Substitutions in an antibody Fv against a heavy-metal-associated domain protein

The most distinctive feature of this site is a glutamate near the start of a helix, with an aspartate just before it and a run of small, mostly nonpolar residues just after. The target is a heavy-metal-associated domain-containing protein from Bacillota, and the binder is an antibody Fv with a heavy chain (HC) and a light chain (LC). Structures and the direction of every binding change are computed predictions, and no measurement has confirmed them.

Target sequence: MKRVIEVEGMCCKRCAERAERKLCLLDGVTGAKANFKKGIIFVETTLPDEALAACVTSAGFTVKAIRERRGIFS

Starting binder, HC then LC: VH: QVQLQQSGTELVMPGASVKMSCKASGYTFTNSSIHWVKQRPGQGLEWIGSIEVKTGSTSHNEKFKGKATLTVDESSSTAYMQLSSLTSEDSAVYFCSRADPSSEVMDYWGQGTSVTVSS VL: DIVLTQSPAILSVSPGERVSFSCRASQNIQIFLHWYQQRTNESPRLIIKYAHLLSSGIPSRFSGSGSGTDFTLSINSVESEDIADYYCQQNRALPYTFGGGTKLELK

Predicted starting complex, target first:
């Protein structure tokens, strides 16, 4: 299942890489790609939204929203 | 309003079995897992196991395999736990709790069923 | 089994003080750590899920932090209704386990 996480505070390439690394360390995450210019993270996962939100928050970012995506955006 | 109503206090003899109930209301029972937790007097909490209502799939703490049997009745929105071969070590309060099967976070709890195994 | 060690066993504080509860896991449990409050003669109540997220209806004076093996629950201004036992619980791996608890009491 593909998710889109909208975030605040992810302002640079290093921030994007940190978010990707934190998410990819979770069991149940098979892919994560962050776009700091758009403030979004794409995640491939079976985890619930609450677990994703907690992970992103622990990385130092604020979660604005999480929504489901069906493979339209890479 | 989510509620888990547990059955009443049990006073039982060693070697007997007891079956307690956990009746759910205020949500769609089949969309949940029911977890069972033991608390001995003055002590902490110990996870016994869980059952996913829709599938009947169970997970047990190995310590309670053979001791605790978990079942559900979808038509009555009720989960059951049977404890067998009771000893004084089984004297405790037993809680049921609800979780979303995708997260397994125990977010609502019943009031507990007290079991006393007489000596 | 993953062991959760809570310290201290008892916290004694005055109303209005900040208090912190410690939970240490015997192995990496990522963010799969949840906190429960249990008042005397009551069932446990979920207060923090996934180490950080406040459960519905829980006052904002409660907060959680940590990941991996070291976790903290904090109350920024203790109120009398906060007198309870507090438990951490992991669901990273079966069997799910609880910490031994920390009792919060007022001086």
């Amino acid at each position: 299942m593909k998710r889109v996480i909208e975030v605040e505070g992810m302002c640079c390439k290093r921030c994007a890489e940190r978010a990707e690394r934190k998410l990819c360390l979770l069991d149940g995450v098979t892919g994560a790609k962050a776009n700091f210019k758009k403030g979004i993270i794409f995640v491939e996962t079976t985890l619930p939204d609450e677990a994703l939100a907690a992970c992103v928050t622990s990385a130092g970012f604020t979660v604005k929203a999480i929504r489901e995506r069906r493979g339209i955006f890479s | 309003q989510v509620q888990l109503q547990q059955s009443g206090t049990e006073l039982v003899m060693p070697g007997a079995s007891v079956k307690m109930s956990c009746k759910a209301s205020g949500y769609t029972f089949t969309n949940s897992s029911i977890h069972w937790v033991k608390q001995r007097p003055g002590q902490g909490l110990e996870w016994i196991g869980s059952i996913e209502v829709k599938t009947g799939s169970t997970s047990h703490n190995e310590k309670f395999k053979g001791k605790a049997t978990l079942t559900v009745d979808e038509s009555s929105s009720t989960a059951y736990m049977q404890l067998s071969s009771l000893t004084s070590e089984d004297s405790a309060v037993y809680f049921c709790s609800r979780a979303d099967p995708s997260s397994e976070v125990m977010d609502y709890w019943g009031q507990g069923t007290s079991v006393t195994v007489s000596s | 089994d993953i062991v959760l060690t809570q310290s201290p066993a008892i916290l004694s504080v005055s109303p209005g003080e900040r208090v912190s509860f410690s939970c240490r896991a015997s192995q990496n449990i990522q963010i799969f750590l949840h906190w429960y409050q249990q008042r005397t003669n009551e069932s446990p109540r979920l207060i923090i899920k996934y180490a950080h997220l406040l459960s519905s209806g829980i006052p904002s004076r409660f907060s959680g932090s940590g990941s991996g093996t070291d976790f903290t629950l904090s109350i920024n201004s203790v109120e009398s209704e906060d007198i309870a036992d507090y438990y951490c619980q992991q669901n990273r791996a079966l069997p799910y386990t609880f910490g031994g608890g920390t009792k919060l009491e007022l001086k």

Numbering runs sequentially along each chain, not by an antibody scheme. The acidic pair is target Asp49 and Glu50, followed by target Ala51, Ala53, Ala54 and Cys55. Target Leu47 and Pro48 lie in the loop before the helix, and target Leu25, Leu26 and Asp27 lie along a second edge. In the starting model the light chain makes most of the contacts. LC Lys49 forms a salt bridge with target Glu50, LC Tyr50 packs over Glu50, Ala51 and Ala54, and LC Arg92 forms a salt bridge with target Asp27. Each trial below modifies the current best design, called the baseline.

Trial 1. The substitutions are HC Ser103Gly, LC Ile31Ser and LC Tyr50Asn. The variant comes out behind in the prediction, and the baseline stays as it is. HC Ser103, in CDR-H3, only grazes target Pro48. LC Ile31, in CDR-L1, packs on target Ala51, Ala54 and Cys55, while LC Tyr50, in CDR-L2, covers Glu50, Ala51 and Ala54. The model settles on no reliable placement for the three replacements. A likely reason is that smaller, more polar side chains give up nonpolar and aromatic surface, though the trial cannot say which loss matters most.

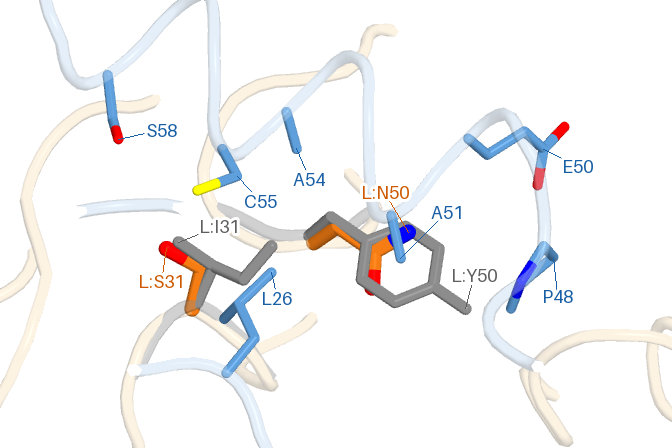
LC Ile31Ser and LC Tyr50Asn laid onto the earlier pose, with old side chains gray, new ones orange and target residues, including Glu50, Ala51, Ala54 and Cys55, blue. Each close-up shows one of several predicted models, with close polar atoms joined by dashes; the text counts only contacts that most of the models share.

Trial 2. LC Ile31Leu is combined with LC His52Asn. The pair is predicted to bind better and becomes the new baseline. LC Leu31 still packs on target Ala54 and Cys55, although contact with Ala51 drops away. At LC position 52, in CDR-L2, histidine packs on target Ser58; asparagine instead packs on Ala54 and Thr57, and its side chain hydrogen-bonds to the backbone of Ala54. That added polar contact may help, but the two substitutions are not separated.

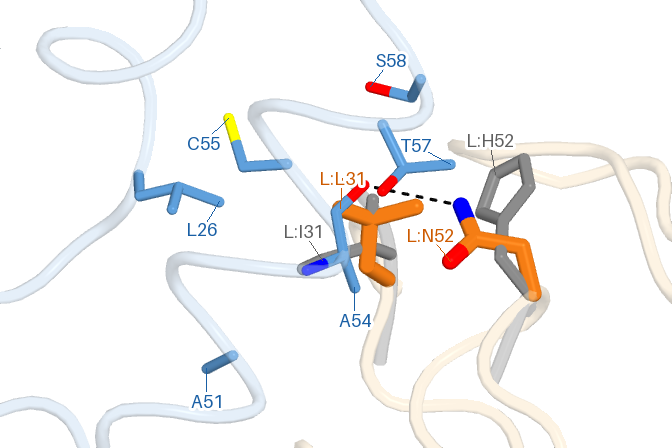
LC Ile31Leu and LC His52Asn near target Ala51, Ala54, Cys55, Thr57 and Ser58.

Trial 3. Three substitutions enter together: HC Ala99Asp, HC Pro101Asp and LC Ala93Arg. Computed binding goes down by a large margin, so the baseline is kept. None of the original residues, two in CDR-H3 and one in CDR-L3, has a steady contact with the target, and the variant has no dependable pose to examine. The contacts therefore do not explain the result. One possibility is that two new negative charges sit poorly near an acidic site.

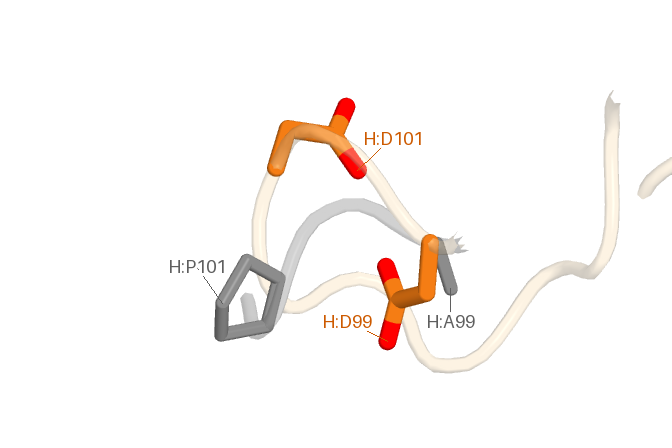
HC Ala99Asp and HC Pro101Asp laid onto the earlier pose, with no target residue close enough to be drawn.

Trial 4. HC Ser103Thr is tested alone. It is computed to be unfavorable, and the baseline does not change. Both the serine and the threonine pack on target Pro48, so the listed contacts do not account for the drop. Threonine is slightly larger and keeps the hydroxyl group, which suggests that even a small increase in bulk may be unwelcome here.

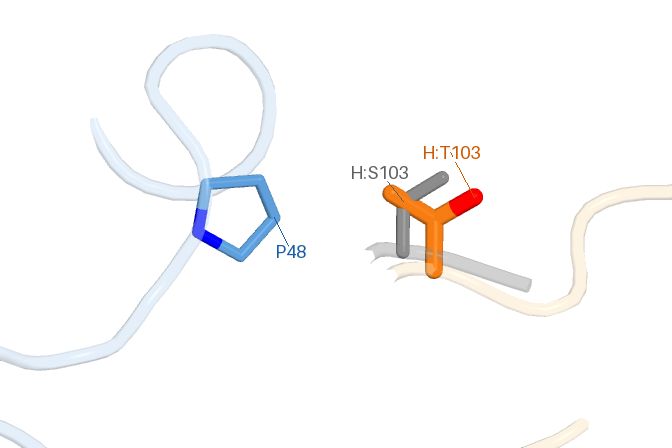
HC Ser103Thr beside target Pro48.

Trial 5. HC Ser102Arg and HC Val105Ala are made along with LC Arg92Tyr. This variant is more likely to bind, by the model, and replaces the baseline. HC Ser102 barely reaches target Pro48, whereas HC Arg102 forms a salt bridge with target Asp49, and its backbone hydrogen-bonds to the backbones of Asp49 and Glu50. LC Tyr92, in CDR-L3, trades the arginine's salt bridge with target Asp27 for a hydrogen bond and packing on the same residue. HC position 105 has no steady contact before or after. Elsewhere, HC Glu104 now packs on Pro48 and LC Phe32 on Leu47. Placing a positive charge opposite Asp49 is a plausible source of the gain, but the trial does not isolate it.

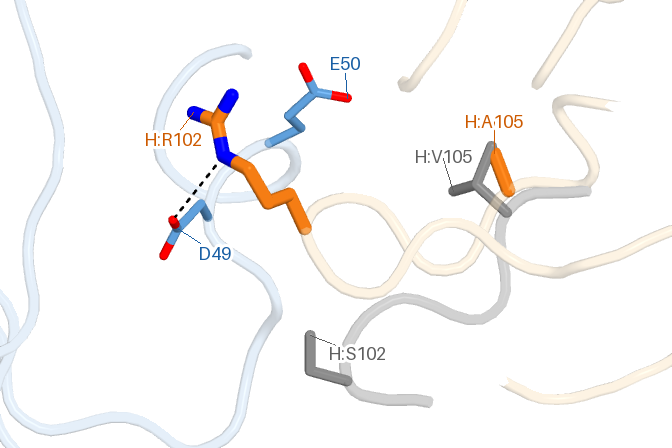
HC Ser102Arg and HC Val105Ala near target Asp49 and Glu50, with the old binder laid onto the new pose.

Trial 6. Here HC Arg102Tyr, LC Leu31Glu and LC Asn52Asp are introduced. The combination comes out far behind in the prediction, leaving the baseline in place. In the baseline, HC Arg102 pairs with target Asp49, LC Leu31 packs on Ala54 and Cys55, and LC Asn52 bonds to the backbone of Ala54. No trustworthy pose shows what the new residues do. Together they remove one positive charge and add two negative ones, a poor match, it seems, for a site that contains Asp49 and Glu50.

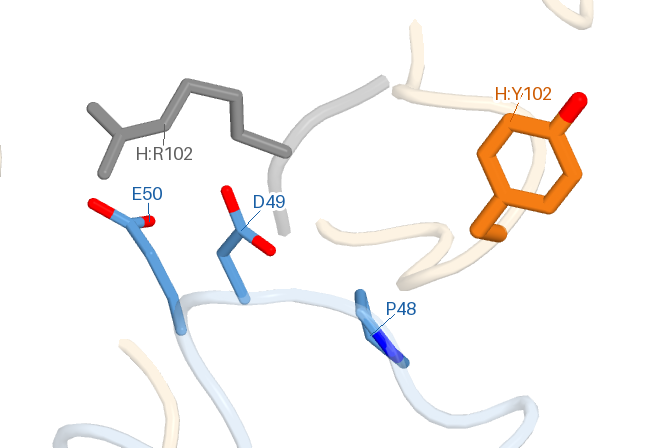
HC Arg102Tyr laid onto the earlier pose near target Pro48, Asp49 and Glu50.

Trial 7. HC Ser103Gly returns with LC Tyr50Asn, this time without any change at LC position 31. The pair is predicted to bind much worse, and the baseline carries on. HC Ser103 now packs on target Glu50, and LC Tyr50 still spans Glu50, Ala51 and Ala54. Neither replacement has a placement that can be relied on. Both substitutions remove side-chain surface beside Glu50, which may explain the loss, and the result shows that a change at LC position 31 is not needed to produce one.

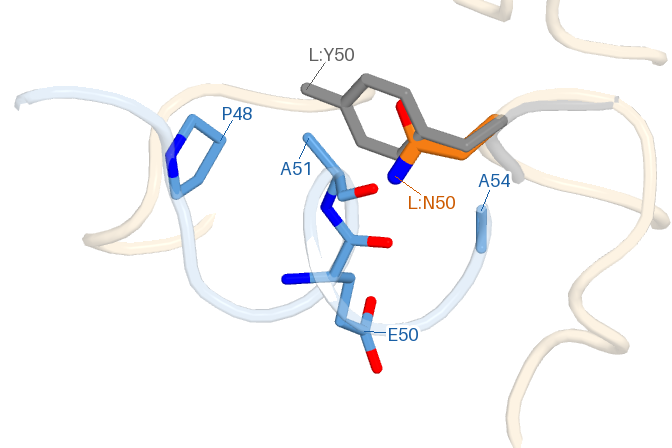
LC Tyr50Asn laid onto the earlier pose near target Pro48, Glu50, Ala51 and Ala54.

Trial 8. The only substitution is LC Tyr50Glu. It is strongly unfavorable by computation, and the baseline is retained. The tyrosine packs on target Glu50, Ala51 and Ala54; the glutamate finds no well-supported position. Since nothing else changes, the predicted loss belongs to this residue. The likely cause is an aromatic ring exchanged for a negative charge close to target Glu50.

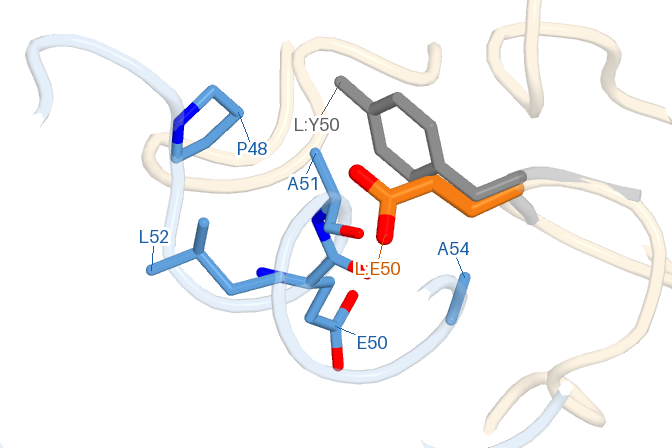
LC Tyr50Glu laid onto the earlier pose near target Pro48, Glu50, Ala51, Leu52 and Ala54.

Trial 9. LC Leu31Lys is paired with LC Phe32Tyr. By the model, the variant is far less likely to bind, so the baseline holds. These CDR-L1 neighbors rest on nonpolar parts of the target: leucine on Ala54 and Cys55, phenylalanine on Leu47. The variant's pose is too uncertain to read. Putting a charged lysine where leucine meets nonpolar surface is a reasonable suspect, but the part played by the tyrosine remains unknown.

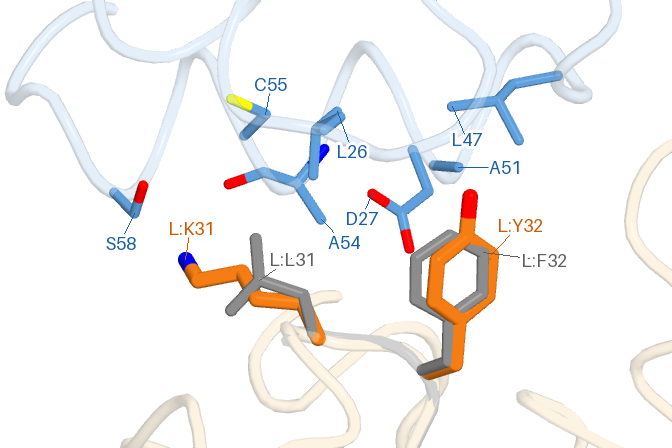
LC Leu31Lys and LC Phe32Tyr laid onto the earlier pose near target Leu47, Ala51, Ala54 and Cys55.

Trial 10. HC Glu104Lys and LC Ala93Arg are made together. Computed binding goes up, and this variant is the next baseline. HC Lys104 keeps the packing on target Pro48 that the glutamate has. LC Arg93 gains a salt bridge with target Asp27, where alanine has no steady contact. Both substitutions shift the binder toward positive charge, which probably suits the acidic target residues nearby. LC Ala93Arg also appears in trial 3, beside two new aspartates, so that earlier loss cannot be pinned on the arginine.

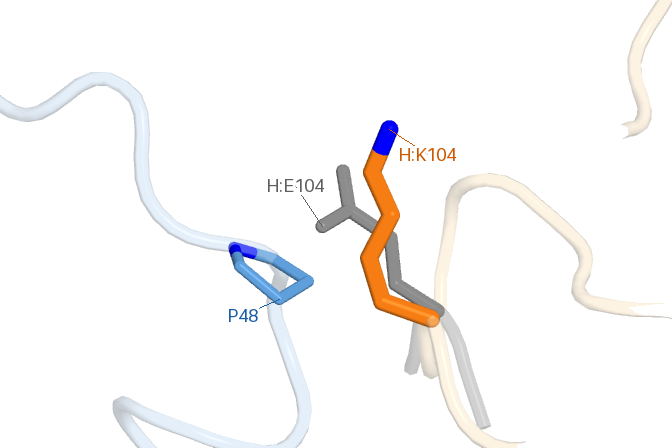
HC Glu104Lys beside target Pro48.

Trial 11. HC Ser103Asn is a single substitution. It is predicted to bind far worse, and the baseline remains. At first sight the local contacts look richer, because asparagine both packs on target Glu50 and hydrogen-bonds to it, while serine only packs. The losses lie elsewhere: a backbone hydrogen bond between HC Arg102 and Glu50, the packing of LC Tyr92 on Asp27, and the salt bridge from LC Arg93 to Asp27. The larger side chain may disturb its surroundings, at a cost greater than one new bond repays.

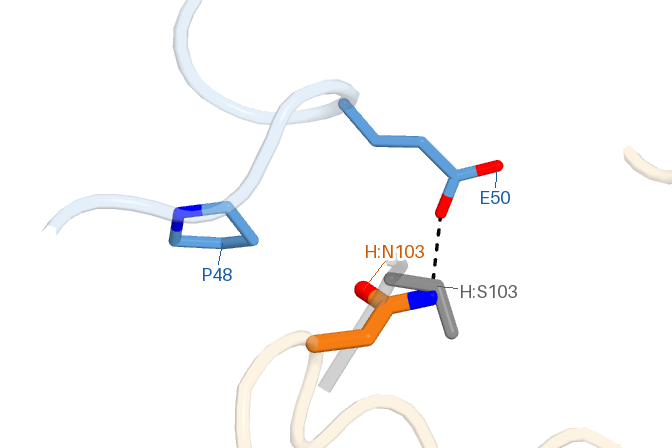
HC Ser103Asn near target Pro48 and Glu50.

Trial 12. HC Asp100Thr is also tested alone. It comes out ahead in the prediction and is carried forward as the baseline. Neither aspartate nor threonine makes a steady contact with the target, so any benefit must be indirect. The visible change is at HC Ser103, which gains a hydrogen bond to target Glu50. Removing a negative charge from a loop that faces acidic residues is a plausible explanation.

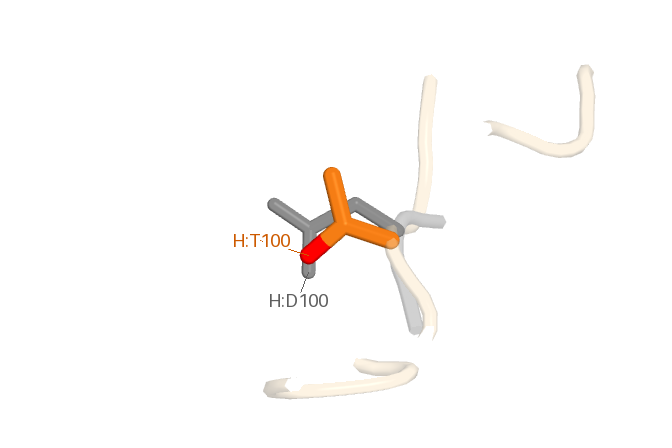
HC Asp100Thr, with no target residue close enough to be drawn.

Trial 13. The light chain takes three substitutions: Leu31Met, Phe32Leu and Tyr50Arg. Together they are computed to be highly unfavorable, and the baseline is unchanged. The original residues pack on target Ala54 and Cys55, on Leu47, and on Glu50, Ala51 and Ala54, respectively. No replacement has a pose worth interpreting. Two aromatic rings are lost, and the arginine's charge, though opposite to that of Glu50, evidently does not rescue the set.

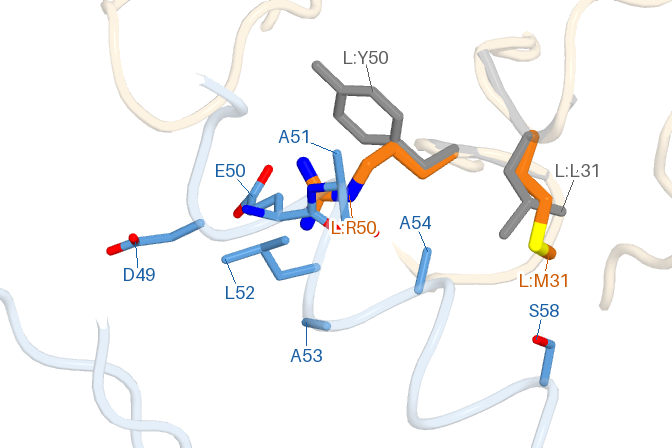
LC Leu31Met and LC Tyr50Arg laid onto the earlier pose near target Asp49, Glu50, Ala51, Ala54 and Ser58.

Trial 14. LC Phe32His is combined with LC Lys49Asn. The variant is less likely to bind, by the model, and the baseline stands. LC His32 has only marginal contact with target Leu47, where phenylalanine packs. LC Lys49, a framework residue, packs on target Glu50 and forms a salt bridge with it; asparagine keeps only a hydrogen bond. Weaker nonpolar contact and a lost charge pair both fit the decline, and their shares cannot be separated.

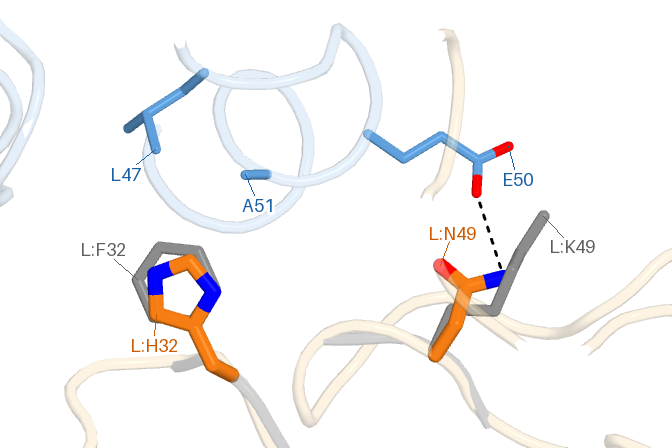
LC Phe32His and LC Lys49Asn near target Leu47, Glu50 and Ala51.

Trial 15. LC Tyr50Trp and LC Leu53Asn are introduced in CDR-L2. Computed binding goes down sharply, and the baseline persists. Tryptophan packs on target Pro48, Glu50 and Ala51 but loses Ala54. LC Asn53 hydrogen-bonds through its side chain to the backbone of Glu50, giving up leucine's packing on Glu50, Ala53 and Ala54. On the heavy chain, Arg102 no longer packs on Asp49, nor Ser103 on Glu50. The bulkier ring may shift the fit, but the asparagine could contribute just as much.

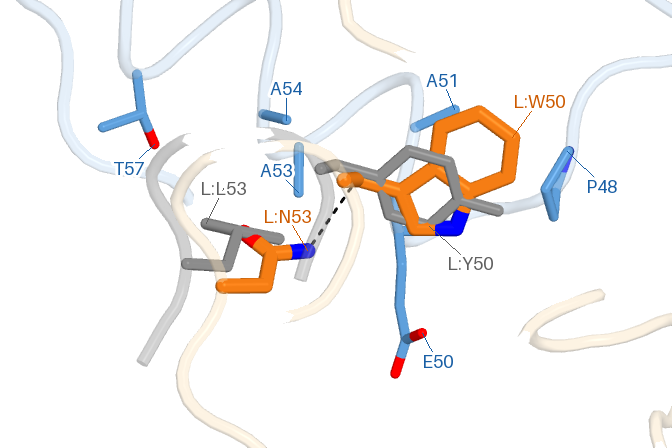
LC Tyr50Trp and LC Leu53Asn near target Pro48, Glu50, Ala51, Ala53 and Ala54.

Trial 16. The substitutions are LC Asn52Met, LC Leu53Phe and LC Tyr92Lys. The result is far behind the baseline in the prediction, so nothing is carried over. LC Met52 packs on target Ala54 and Thr57 but cannot make asparagine's side-chain hydrogen bond to the backbone of Ala54. LC Phe53 keeps Ala53 and Ala54 but loses Glu50. LC Lys92 replaces tyrosine's hydrogen bond to Asp27 with a salt bridge. Much of the contact survives, so these differences only partly explain so large a drop.

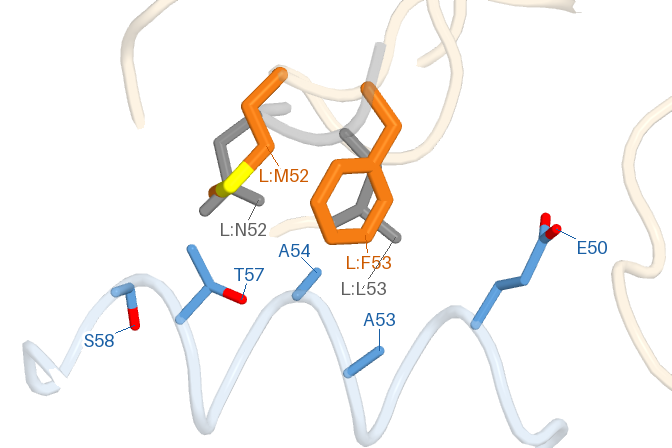
LC Asn52Met and LC Leu53Phe near target Glu50, Ala53, Ala54, Thr57 and Ser58.

Trial 17. HC Ser103Met joins LC Leu31Asn and LC Tyr92Lys. The trio is predicted to bind much worse, and the baseline is kept. HC Met103 still packs on target Glu50 but loses serine's hydrogen bond. LC Asn31 gives up leucine's packing on Ala54 and Cys55 for a side-chain hydrogen bond to the backbone of Ala51. LC Lys92 holds Asp27 by a salt bridge alone, and LC Gln30 loses its bond to the backbone of Asp27. Polarity is mismatched at two positions, which may be the trouble, though no single substitution can be blamed.

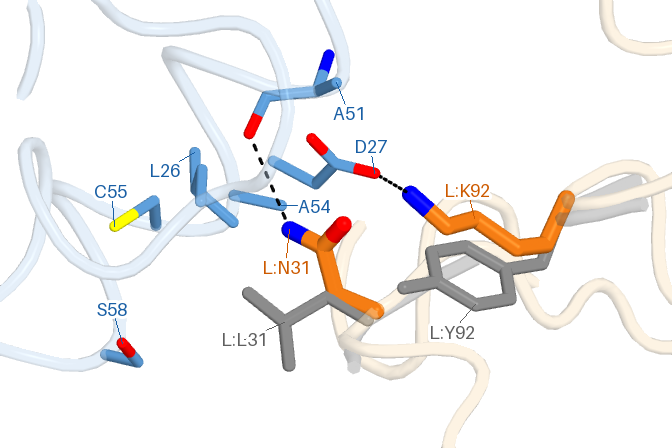
LC Leu31Asn and LC Tyr92Lys near target Leu26, Asp27, Ala51, Ala54 and Cys55.

Trial 18. LC Leu31Ile and LC Tyr92Arg restore the starting residues at both positions. The variant comes out behind in the prediction, and the baseline is not replaced. LC Ile31 actually touches more of the target, packing on Leu26, Ala51, Ala54 and Cys55. LC Arg92 forms a salt bridge with Asp27 but loses tyrosine's hydrogen bond and packing. With LC Arg93 already paired to Asp27, a second positive charge may add little.

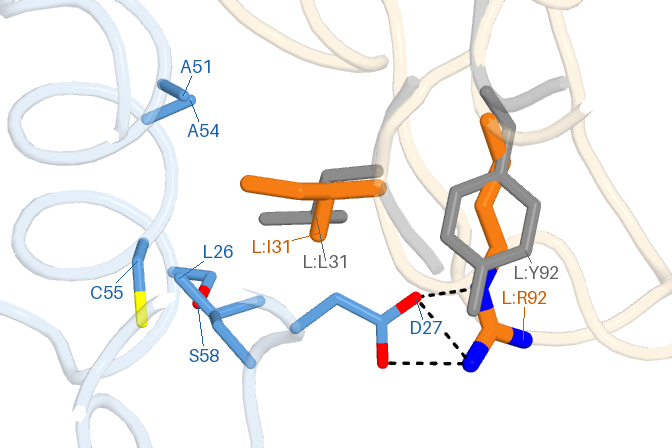
LC Leu31Ile and LC Tyr92Arg near target Leu26, Asp27, Ala51, Ala54 and Cys55.

The overall best is the design from trial 12, predicted to bind far better than the starting design. It carries HC Asp100Thr, Ser102Arg, Glu104Lys and Val105Ala, and LC Ile31Leu, His52Asn, Arg92Tyr and Ala93Arg.

Final binder, HC then LC: VH: QVQLQQSGTELVMPGASVKMSCKASGYTFTNSSIHWVKQRPGQGLEWIGSIEVKTGSTSHNEKFKGKATLTVDESSSTAYMQLSSLTSEDSAVYFCSRATPRSKAMDYWGQGTSVTVSS VL: DIVLTQSPAILSVSPGERVSFSCRASQNIQLFLHWYQQRTNESPRLIIKYANLLSSGIPSRFSGSGSGTDFTLSINSVESEDIADYYCQQNYRLPYTFGGGTKLELK

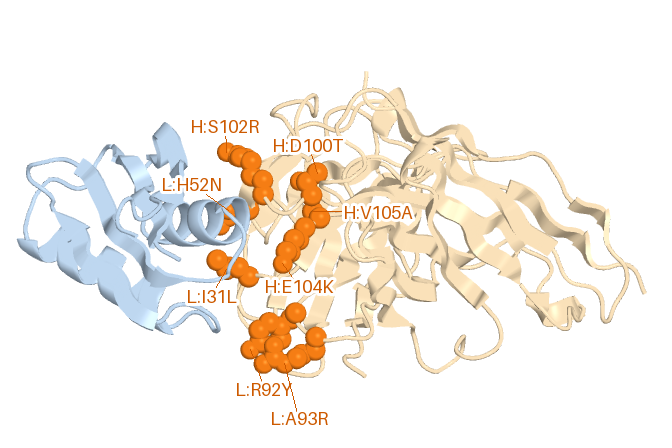
The whole final complex, with the target pale blue, the binder pale orange and the side chains that differ from the start shown as orange spheres.

What this target wants from a binder

The predictions favor positive charge around the target's acidic residues. In the final model, HC Arg102 and LC Lys49 form salt bridges at Asp49 and Glu50, and LC Arg93 does so at Asp27. New negative charge is best avoided: LC Tyr50Glu fails alone, other added acids appear only in losing combinations, and removing HC Asp100 helps by itself.

LC position 50 favors tyrosine, since asparagine, glutamate, arginine and tryptophan all appear in losing variants, though only glutamate is tested alone. HC position 103 favors a small serine: threonine and asparagine each lose alone, and glycine and methionine lose in company.

On the nonpolar side, the predictions favor leucine at LC positions 31 and 53 and phenylalanine at LC 32. Polar or charged replacements at these positions occur only in losing sets, but never alone, so the preference is less certain. LC Asn52 suits the backbone of target Ala54, and LC Tyr92 suits Asp27 better than a second positive charge appears to; both rest on combined substitutions. LC Gln30, never varied, bonds to the backbones of Leu25 and Asp27 and seems worth keeping.

A final caution is that a new contact does not guarantee a predicted gain. HC Asn103 adds a hydrogen bond and LC Ile31 adds packing, yet both variants fall behind. The predictions favor substitutions that add to the interface while leaving neighboring contacts intact.